# Side chains at the interface: a minibinder against prohead protease

A methionine on a strand of prohead protease, the target, offers a flexible, nonpolar surface flanked by charged residues. An 89-residue minibinder pairs with this strand through backbone hydrogen bonds and lays its first helix across the adjoining sheet. All structures and outcomes here are computed rather than measured.

Target sequence: MDKKKYLLKVLNSKEIIDMLPDKRVYFLHAVNPDKKLYLEYEIVNEYGVEYSEGNEDYTTYIVQLDIFSTGDYTELENTVKRIMIHNGFNRDMAADLYEKETGLYHCAMRFNISLPMD

Starting binder: MLRVKLDLDVNGKIFPATAYEKGDRARIEPSDDTEDAERIVKKVFVKLFSPIFLNATKKNIGKKYRYYLPREGFNVIFQILEAKEVPDN

Co-folded model of the target and the binder:
């Protein structure tokens, strides 16, 4: 399964989508999102984790999710974390920021997953 | 809680900052309270918090790590100056 397609399938779960005013997630950069609450996703890096004579058996994908909100993003963050972990992602770390220029709270979340090649 | 003092060299200008990690949560405080420092430090941290803490060990103090952030147009070199466990609060 394509890594981006799989990630999108997980993020399109009803529990996540129902929380979002726009009823969708955004790849890389949201154009005119509802600033109340929205989610961006990207795959940041990939690298091989197991080699056999120069072949990769698994590839590790690093995923970043970015939640933006004018208010409290805690419920969405917890829901996203639970669903990602349930679907095989490992939580690396999250960062909490406030962006003065836009007036938005920002949660940057990192996950990883190792998937067999093809 | 891990406290990390670092310099962020962004396009040749140094932005000192202190980052904190507790469990799987991270945050950063620019040392300078200018509008530029706040904006630039946070834009860099959003993309580099994971590699900053991956390298925030005593053996890596003083080492420089180079990144390019293409959307921002930032050439970033970060350097860990101190990594120390401190009390929570």
């Amino acid at each position: 399964m394509d890594k981006k397609k799989y990630l999108l399938k997980v993020l399109n779960s009803k529990e996540i989508i129902d929380m979002l005013p726009d009823k969708r997630v955004y790849f890389l950069h949201a154009v005119n999102p509802d600033k109340k609450l929205y989610l961006e996703y990207e795959i940041v890096n990939e690298y091989g984790v197991e080699y056999s004579e120069g072949n990769e058996d698994y590839t590790t994908y690093i995923v970043q999710l970015d939640i933006f909100s004018t208010g409290d993003y805690t419920e969405l963050e917890n829901t996203v974390k639970r669903i990602m972990i349930h679907n095989g992602f490992n939580r690396d770390m999250a960062a909490d920021l406030y962006e003065k220029e836009t007036g938005l709270y920002h949660c940057a979340m990192r996950f990883n997953i190792s998937l067999p090649m093809d | 809680m891990l406290r990390v003092k670092l310099d962020l060299d962004v396009n040749g200008k140094i932005f000192p900052a202190t980052a904190y990690e507790k469990g799987d949560r991270a945050r950063i405080e620019p040392s300078d309270d200018t509008e530029d420092a706040e904006r630039i430090v946070k834009k860099v941290f959003v993309k580099l918090f994971s590699p900053i803490f991956l390298n925030a060990t005593k053996k890596n103090i003083g080492k420089k790590y180079r990144y390019y952030l293409p959307r921002e147009g930032f050439n970033v070199i970060f350097q860990i100056l101190e990594a120390k466990e401190v009390p929570d609060n």

Each variant is made from and compared with the running best, initially the starting binder.

## Valine 46 to alanine

What's the binding verdict on this edit?

Prediction: Favorable, with much stronger binding.

In the binder's first helix, Val46 rests against target Leu97 and His106. Alanine gives up both contacts but keeps the backbone hydrogen bond to target Gln64, while binder Phe49 gains contact with target Met109. The smaller side chain may let the helix settle more comfortably. This becomes the running best.

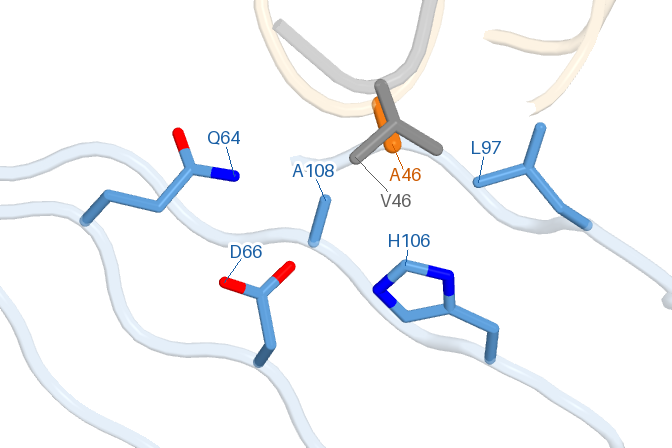
Valine 46 to alanine, with the old side chain gray, the new one orange, and target residues, including Gln64, Leu97 and His106, blue. Throughout, dashed lines are the polar contacts of just the one model drawn; some don't hold up in repeat predictions, and the text doesn't count them.

## Aspartate 24 to alanine, phenylalanine 45 to tyrosine

What consequence does this pair have for binding?

Prediction: Binding becomes much weaker.

The binder's loop residue Asp24 forms salt bridges with target Lys81 and Arg91, and its helical Phe45 lies against target Ala95 and Leu97. The variant cannot be placed reliably, so its contacts are unknown. Losing the charge or adding a hydroxyl beside nonpolar residues could be responsible.

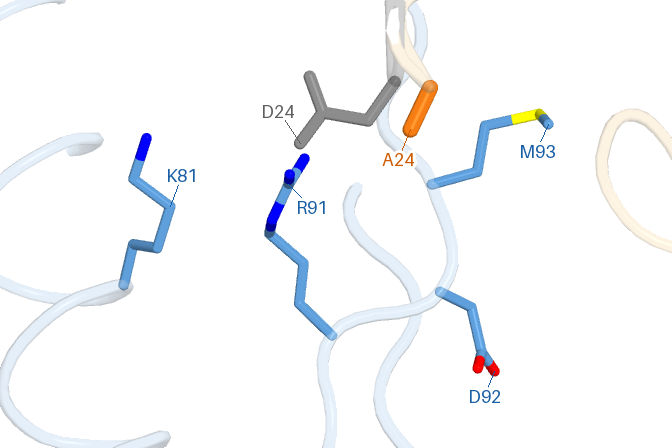
Aspartate 24 to alanine, with target Lys81, Arg91, Asp92 and Met93.

## Glutamate 21 to arginine, glutamate 38 to aspartate

In the model, do these edits tighten or loosen the complex?

Prediction: They tighten it.

Binder position 21, on the second strand, touches target Met93 either way. On the helix, the shorter Asp38 keeps contact with target Lys100 and adds a hydrogen bond to its backbone, while binder Asp33 gains a salt bridge to that lysine. A better grip on this target loop is plausible, though neither edit is isolated. Both carry forward.

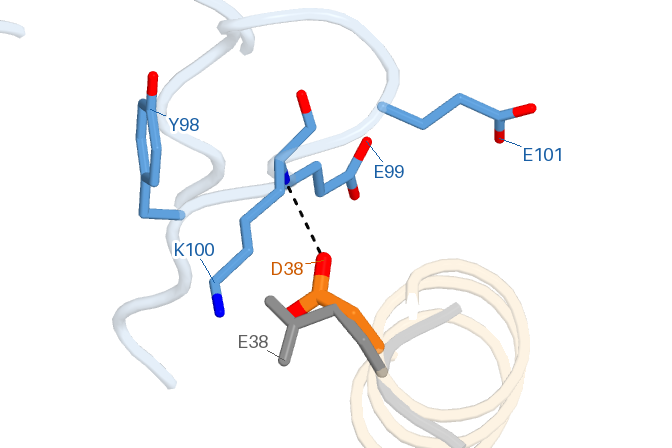
Glutamate 38 to aspartate, with target Tyr98 through Glu101.

## Aspartate 24 to valine, lysine 47 to arginine

In which direction does this pair shift affinity?

Prediction: Downward; affinity likely drops.

Binder Val24 retains the backbone hydrogen bond with target Ala94 but cannot form salt bridges to Lys81 and Arg91. On the binder's helix, Arg47 reproduces lysine's bridges to target Glu42 and Asp66, making the lost aspartate the likelier cause. Neither edit is kept.

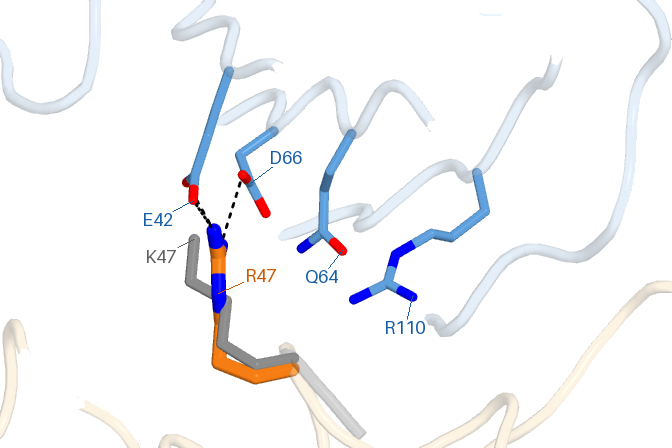
Lysine 47 to arginine, with target Glu42, Gln64, Asp66 and Arg110.

## Phenylalanine 53 to valine, leucine 69 to lysine

Is this variant a better binder than the running best?

Prediction: No, it's a poorer binder.

The binder's helical Val53 still touches target Met93, and its strand position 69 has no lasting target contact before or after. Elsewhere, contacts with target Ala95, Glu101 and Asp66 disappear. The short, branched valine may shift the helix, but the lysine could also contribute.

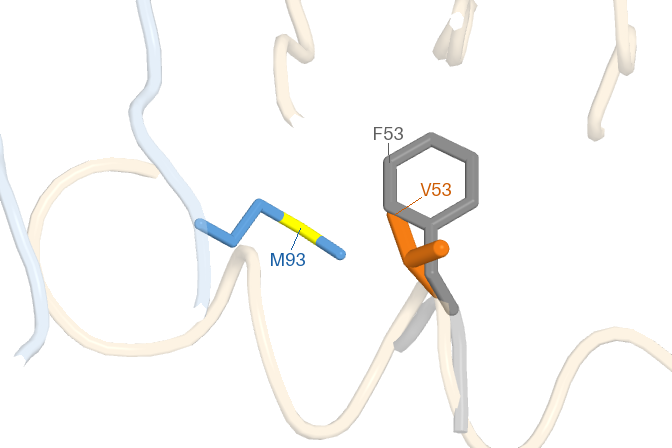
Phenylalanine 53 to valine, with target Met93.

## Arginine 21 to lysine, aspartate 38 to glycine

What's the verdict on these two edits?

Prediction: Unfavorable, with weaker binding.

Binder Lys21 meets target Met93 as arginine does. Gly38, however, lets go of target Lys100, and binder Asp33 loses its salt bridge there too. Glycine has no side chain to accept a hydrogen bond and tends to destabilize helices, so it is the stronger suspect.

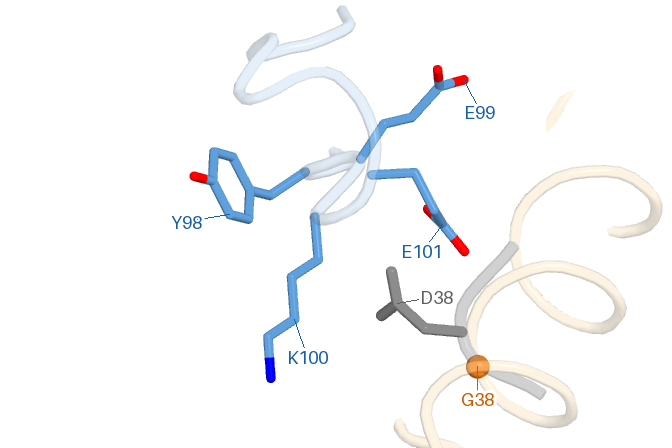
Aspartate 38 to glycine, with target Tyr98 through Glu101.

## Aspartate 38 to alanine, phenylalanine 53 to asparagine, tyrosine 67 to glutamine

What do these edits do to binding?

Prediction: Binding becomes far weaker.

Binder Ala38 loses the hold on target Lys100, Asn53 sets a polar amide against target Met93, and Gln67, on the fourth strand, gives up contact with target Tyr47. Any of these could be costly, and their shares cannot be separated.

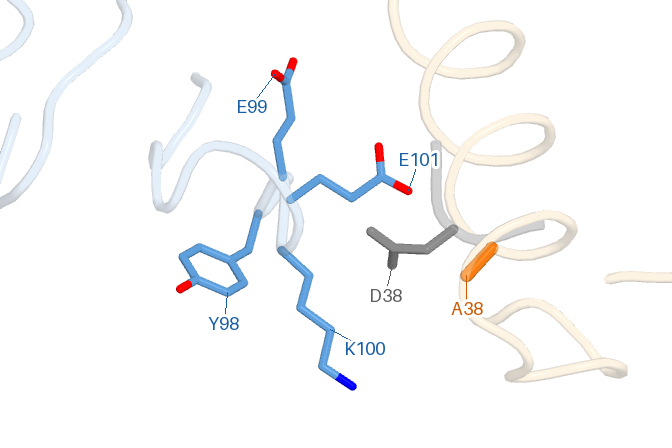
Aspartate 38 to alanine, with target Tyr98 through Glu101.

## Aspartate 24 to tyrosine, lysine 42 to leucine, phenylalanine 49 to tyrosine

Does this combination tighten or loosen the modelled complex?

Prediction: It loosens the complex greatly.

Binder Tyr24 trades salt bridges for packing along target Arg91 to Met93. On the helix, Leu42 keeps target Leu97 but loses lysine's packing and hydrogen bond with Tyr98. Binder Tyr49 retains most of phenylalanine's broad contact and adds hydrogen bonds to the target backbone at Met93, Ala108 and Arg110. These apparently cannot offset the losses, or the cost of burying a hydroxyl.

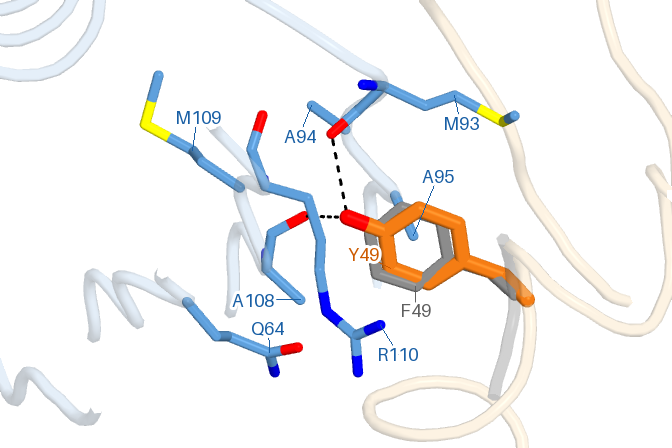
Phenylalanine 49 to tyrosine, with target Met93 through Ala95 and Ala108 through Arg110.

## Arginine 39 to lysine

Which way does this edit move affinity?

Prediction: Neither way; affinity is likely about the same.

On the binder's helix, both positive side chains lie against target Glu101, and lysine adds a salt bridge. Competition from water may leave that bridge worth little. Arg39 stays.

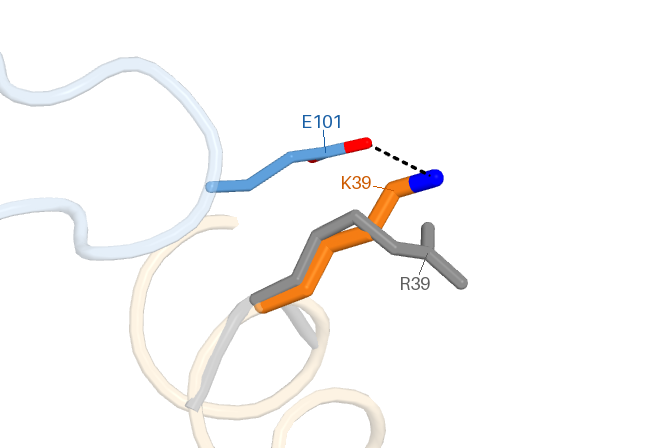
Arginine 39 to lysine, with target Glu101.

## Aspartate 38 to glutamate, arginine 39 to lysine, alanine 46 to valine

Does this variant bind better than the running best?

Prediction: No, it's a much poorer binder.

Binder Glu38 forms a salt bridge with target Lys100 in place of the bond to its backbone, Lys39 still touches target Glu101, and Val46 regains target Leu97 and His106. The earlier single edits point to valine as a major cost, suggesting that extra contact here means crowding.

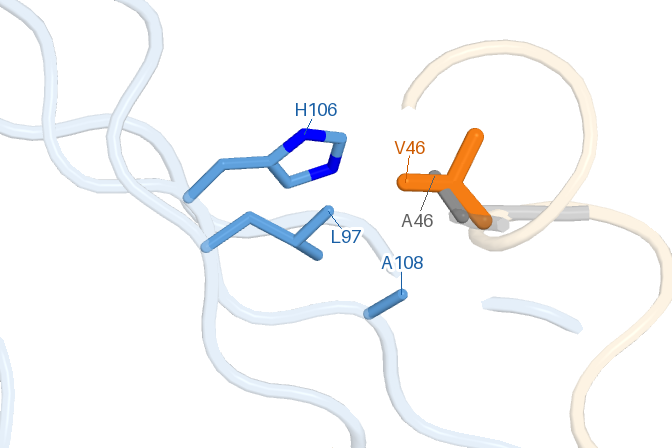
Alanine 46 to valine, with target Leu97, His106 and Ala108.

## Alanine 26 to leucine, aspartate 33 to glycine, leucine 69 to tyrosine

What's the binding verdict on this trio?

Prediction: Unfavorable, with far weaker binding.

On the binder's third strand, Leu26 keeps the backbone pairing with target Ala94 and Asp96 but loses alanine's contact with Ala95. The binder's loop residue Gly33 forfeits the salt bridge to target Lys100, and position 69 still has no lasting partner. Bulk at the strand pairing and the lost charge may both matter.

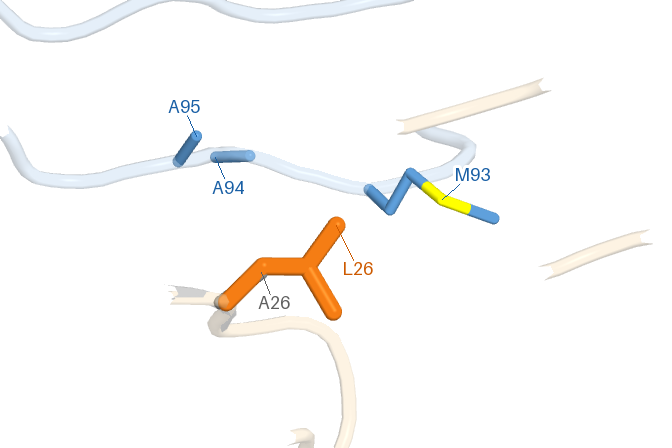
Alanine 26 to leucine, with target Met93, Ala94 and Ala95.

## Serine 50 to threonine, glutamate 72 to leucine

What consequence do these edits have for binding?

Prediction: Essentially none.

Either side chain at binder helix position 50 only grazes target Met93 and Arg110, and loop position 72 makes no consistent target contact. Binder Arg71 loses a hydrogen bond to target His29 without evident cost. Neither edit is kept.

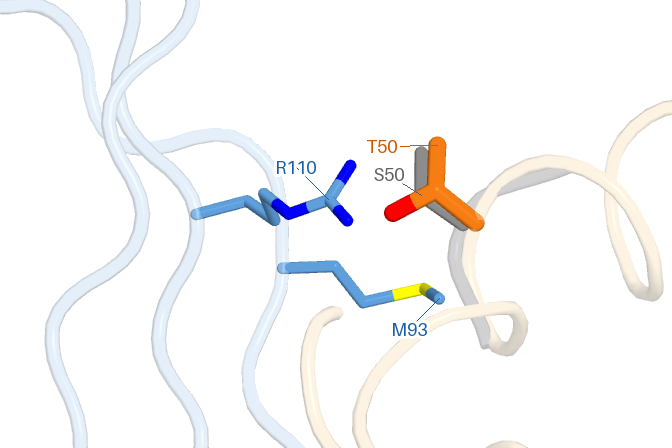
Serine 50 to threonine, with target Met93 and Arg110.

## Serine 50 to threonine

Alone, does this edit tighten or loosen the modelled complex?

Prediction: Neither; it holds about as well.

Like serine, binder Thr50 scarcely reaches target Met93 and Arg110, so its extra methyl seems to add little. By comparison, the preceding edit at position 72 also looks neutral.

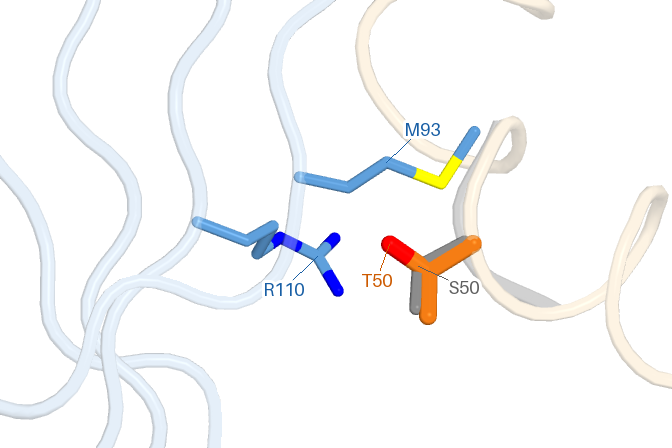
Serine 50 to threonine, beside target Met93 and Arg110.

## Glutamate 35 to leucine, serine 50 to valine, phenylalanine 53 to methionine

In which direction do these edits shift affinity?

Prediction: Upward; affinity likely rises.

All three lie on the binder's first helix. Leu35 settles against target Lys100, where glutamate has no lasting contact. Val50 turns a glancing touch into packing against target Arg110, and Met53 maintains contact with target Met93. Nonpolar groups may suit the hydrocarbon stems of lysine and arginine, outweighing packing lost elsewhere, though no single edit can be credited. This becomes the running best.

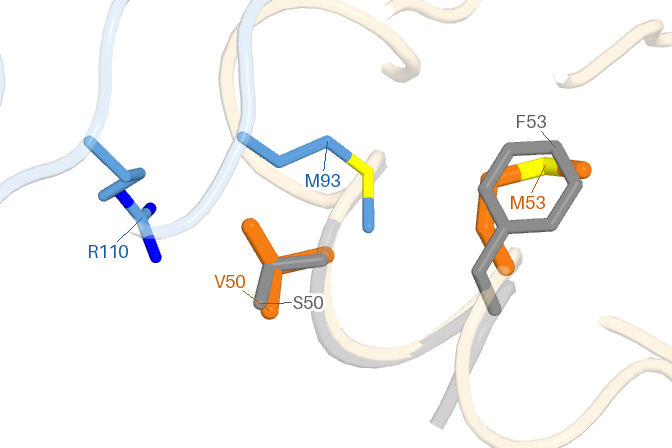
Serine 50 to valine and phenylalanine 53 to methionine, with target Met93 and Arg110.

## Isoleucine 28 to valine, arginine 71 to glutamate, glycine 73 to aspartate

Is this version a better binder than the running best?

Prediction: No, they're on par.

On the binder's strands, position 28 only brushes target Leu97 and position 73 has no regular partner, before or after. In its loop, Glu71 replaces arginine's contacts with target Leu28 and His29 with a hydrogen bond to His29, perhaps an even trade. None is kept.

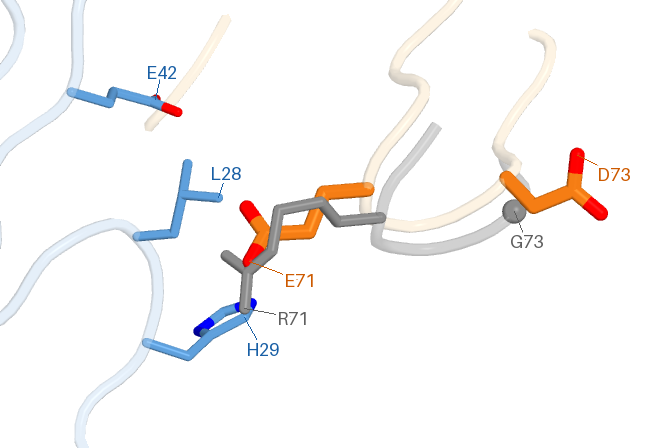
Arginine 71 to glutamate and glycine 73 to aspartate, with target Leu28, His29 and Glu42.

## Aspartate 24 to asparagine, aspartate 38 to leucine, arginine 39 to lysine

What's the verdict on this combination?

Prediction: Unfavorable, with much weaker binding.

Binder Asn24 keeps its backbone hydrogen bond but loses the salt bridge to target Arg91. Leu38 releases target Lys100, and Lys39 only skims target Glu101, where arginine forms a salt bridge. Since the lysine edit alone is neutral in an earlier design, the missing aspartates are the likelier cause.

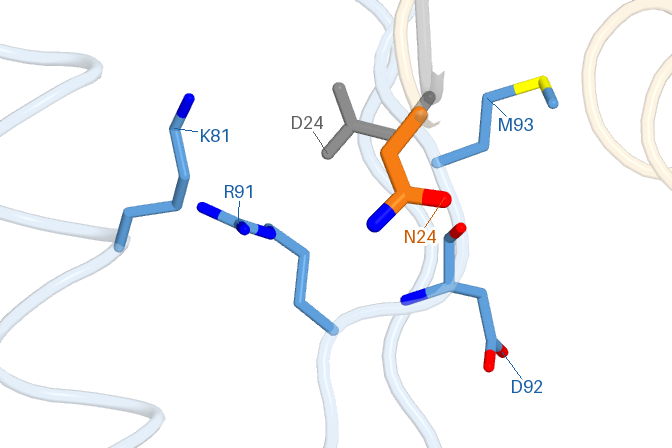
Aspartate 24 to asparagine, with target Lys81, Arg91, Asp92 and Met93.

## What this target wants from a binder

The overall best carries Arg21, Leu35, Asp38, Ala46, Val50 and Met53, and is predicted to bind far better than the start.

Final binder: MLRVKLDLDVNGKIFPATAYRKGDRARIEPSDDTLDADRIVKKVFAKLFVPIMLNATKKNIGKKYRYYLPREGFNVIFQILEAKEVPDN

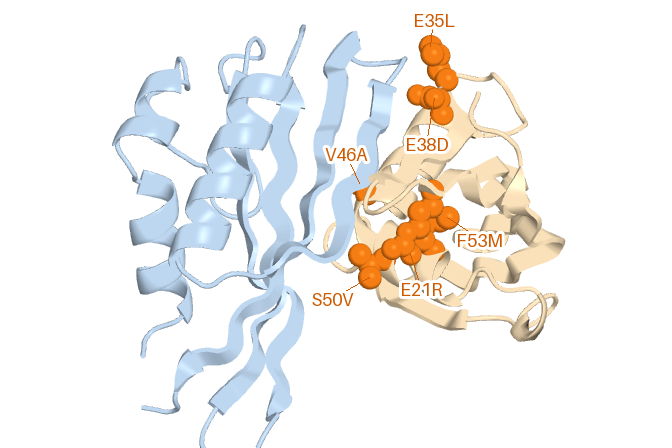
The whole final complex, with the target pale blue, the binder pale orange and side chains that differ from the start as orange spheres.

The predictions most clearly favor a small alanine over valine at binder position 46. They also favor aspartate at 24, facing target Arg91, and at 38, bonding to the backbone of target Lys100. Every variant replacing either aspartate fares worse, though always with other edits present.

In the favored model, binder Ala26 pairs with the target strand, Phe45 and Phe49 cover the nonpolar patch around target Ala95, and Arg25, Arg39 and Lys47 meet acidic target residues. Binder Lys42 bonds to the backbone of target Tyr98. The binder's nonpolar Leu35, Val50 and Met53 are favored as a group.

On the weaker evidence of combined edits, the predictions discourage bulk at binder position 26, leucine at 42, tyrosine at 45 or 49, and short side chains at 53. Overall, they appear to reward a comfortable fit and well-placed charges more than added contacts.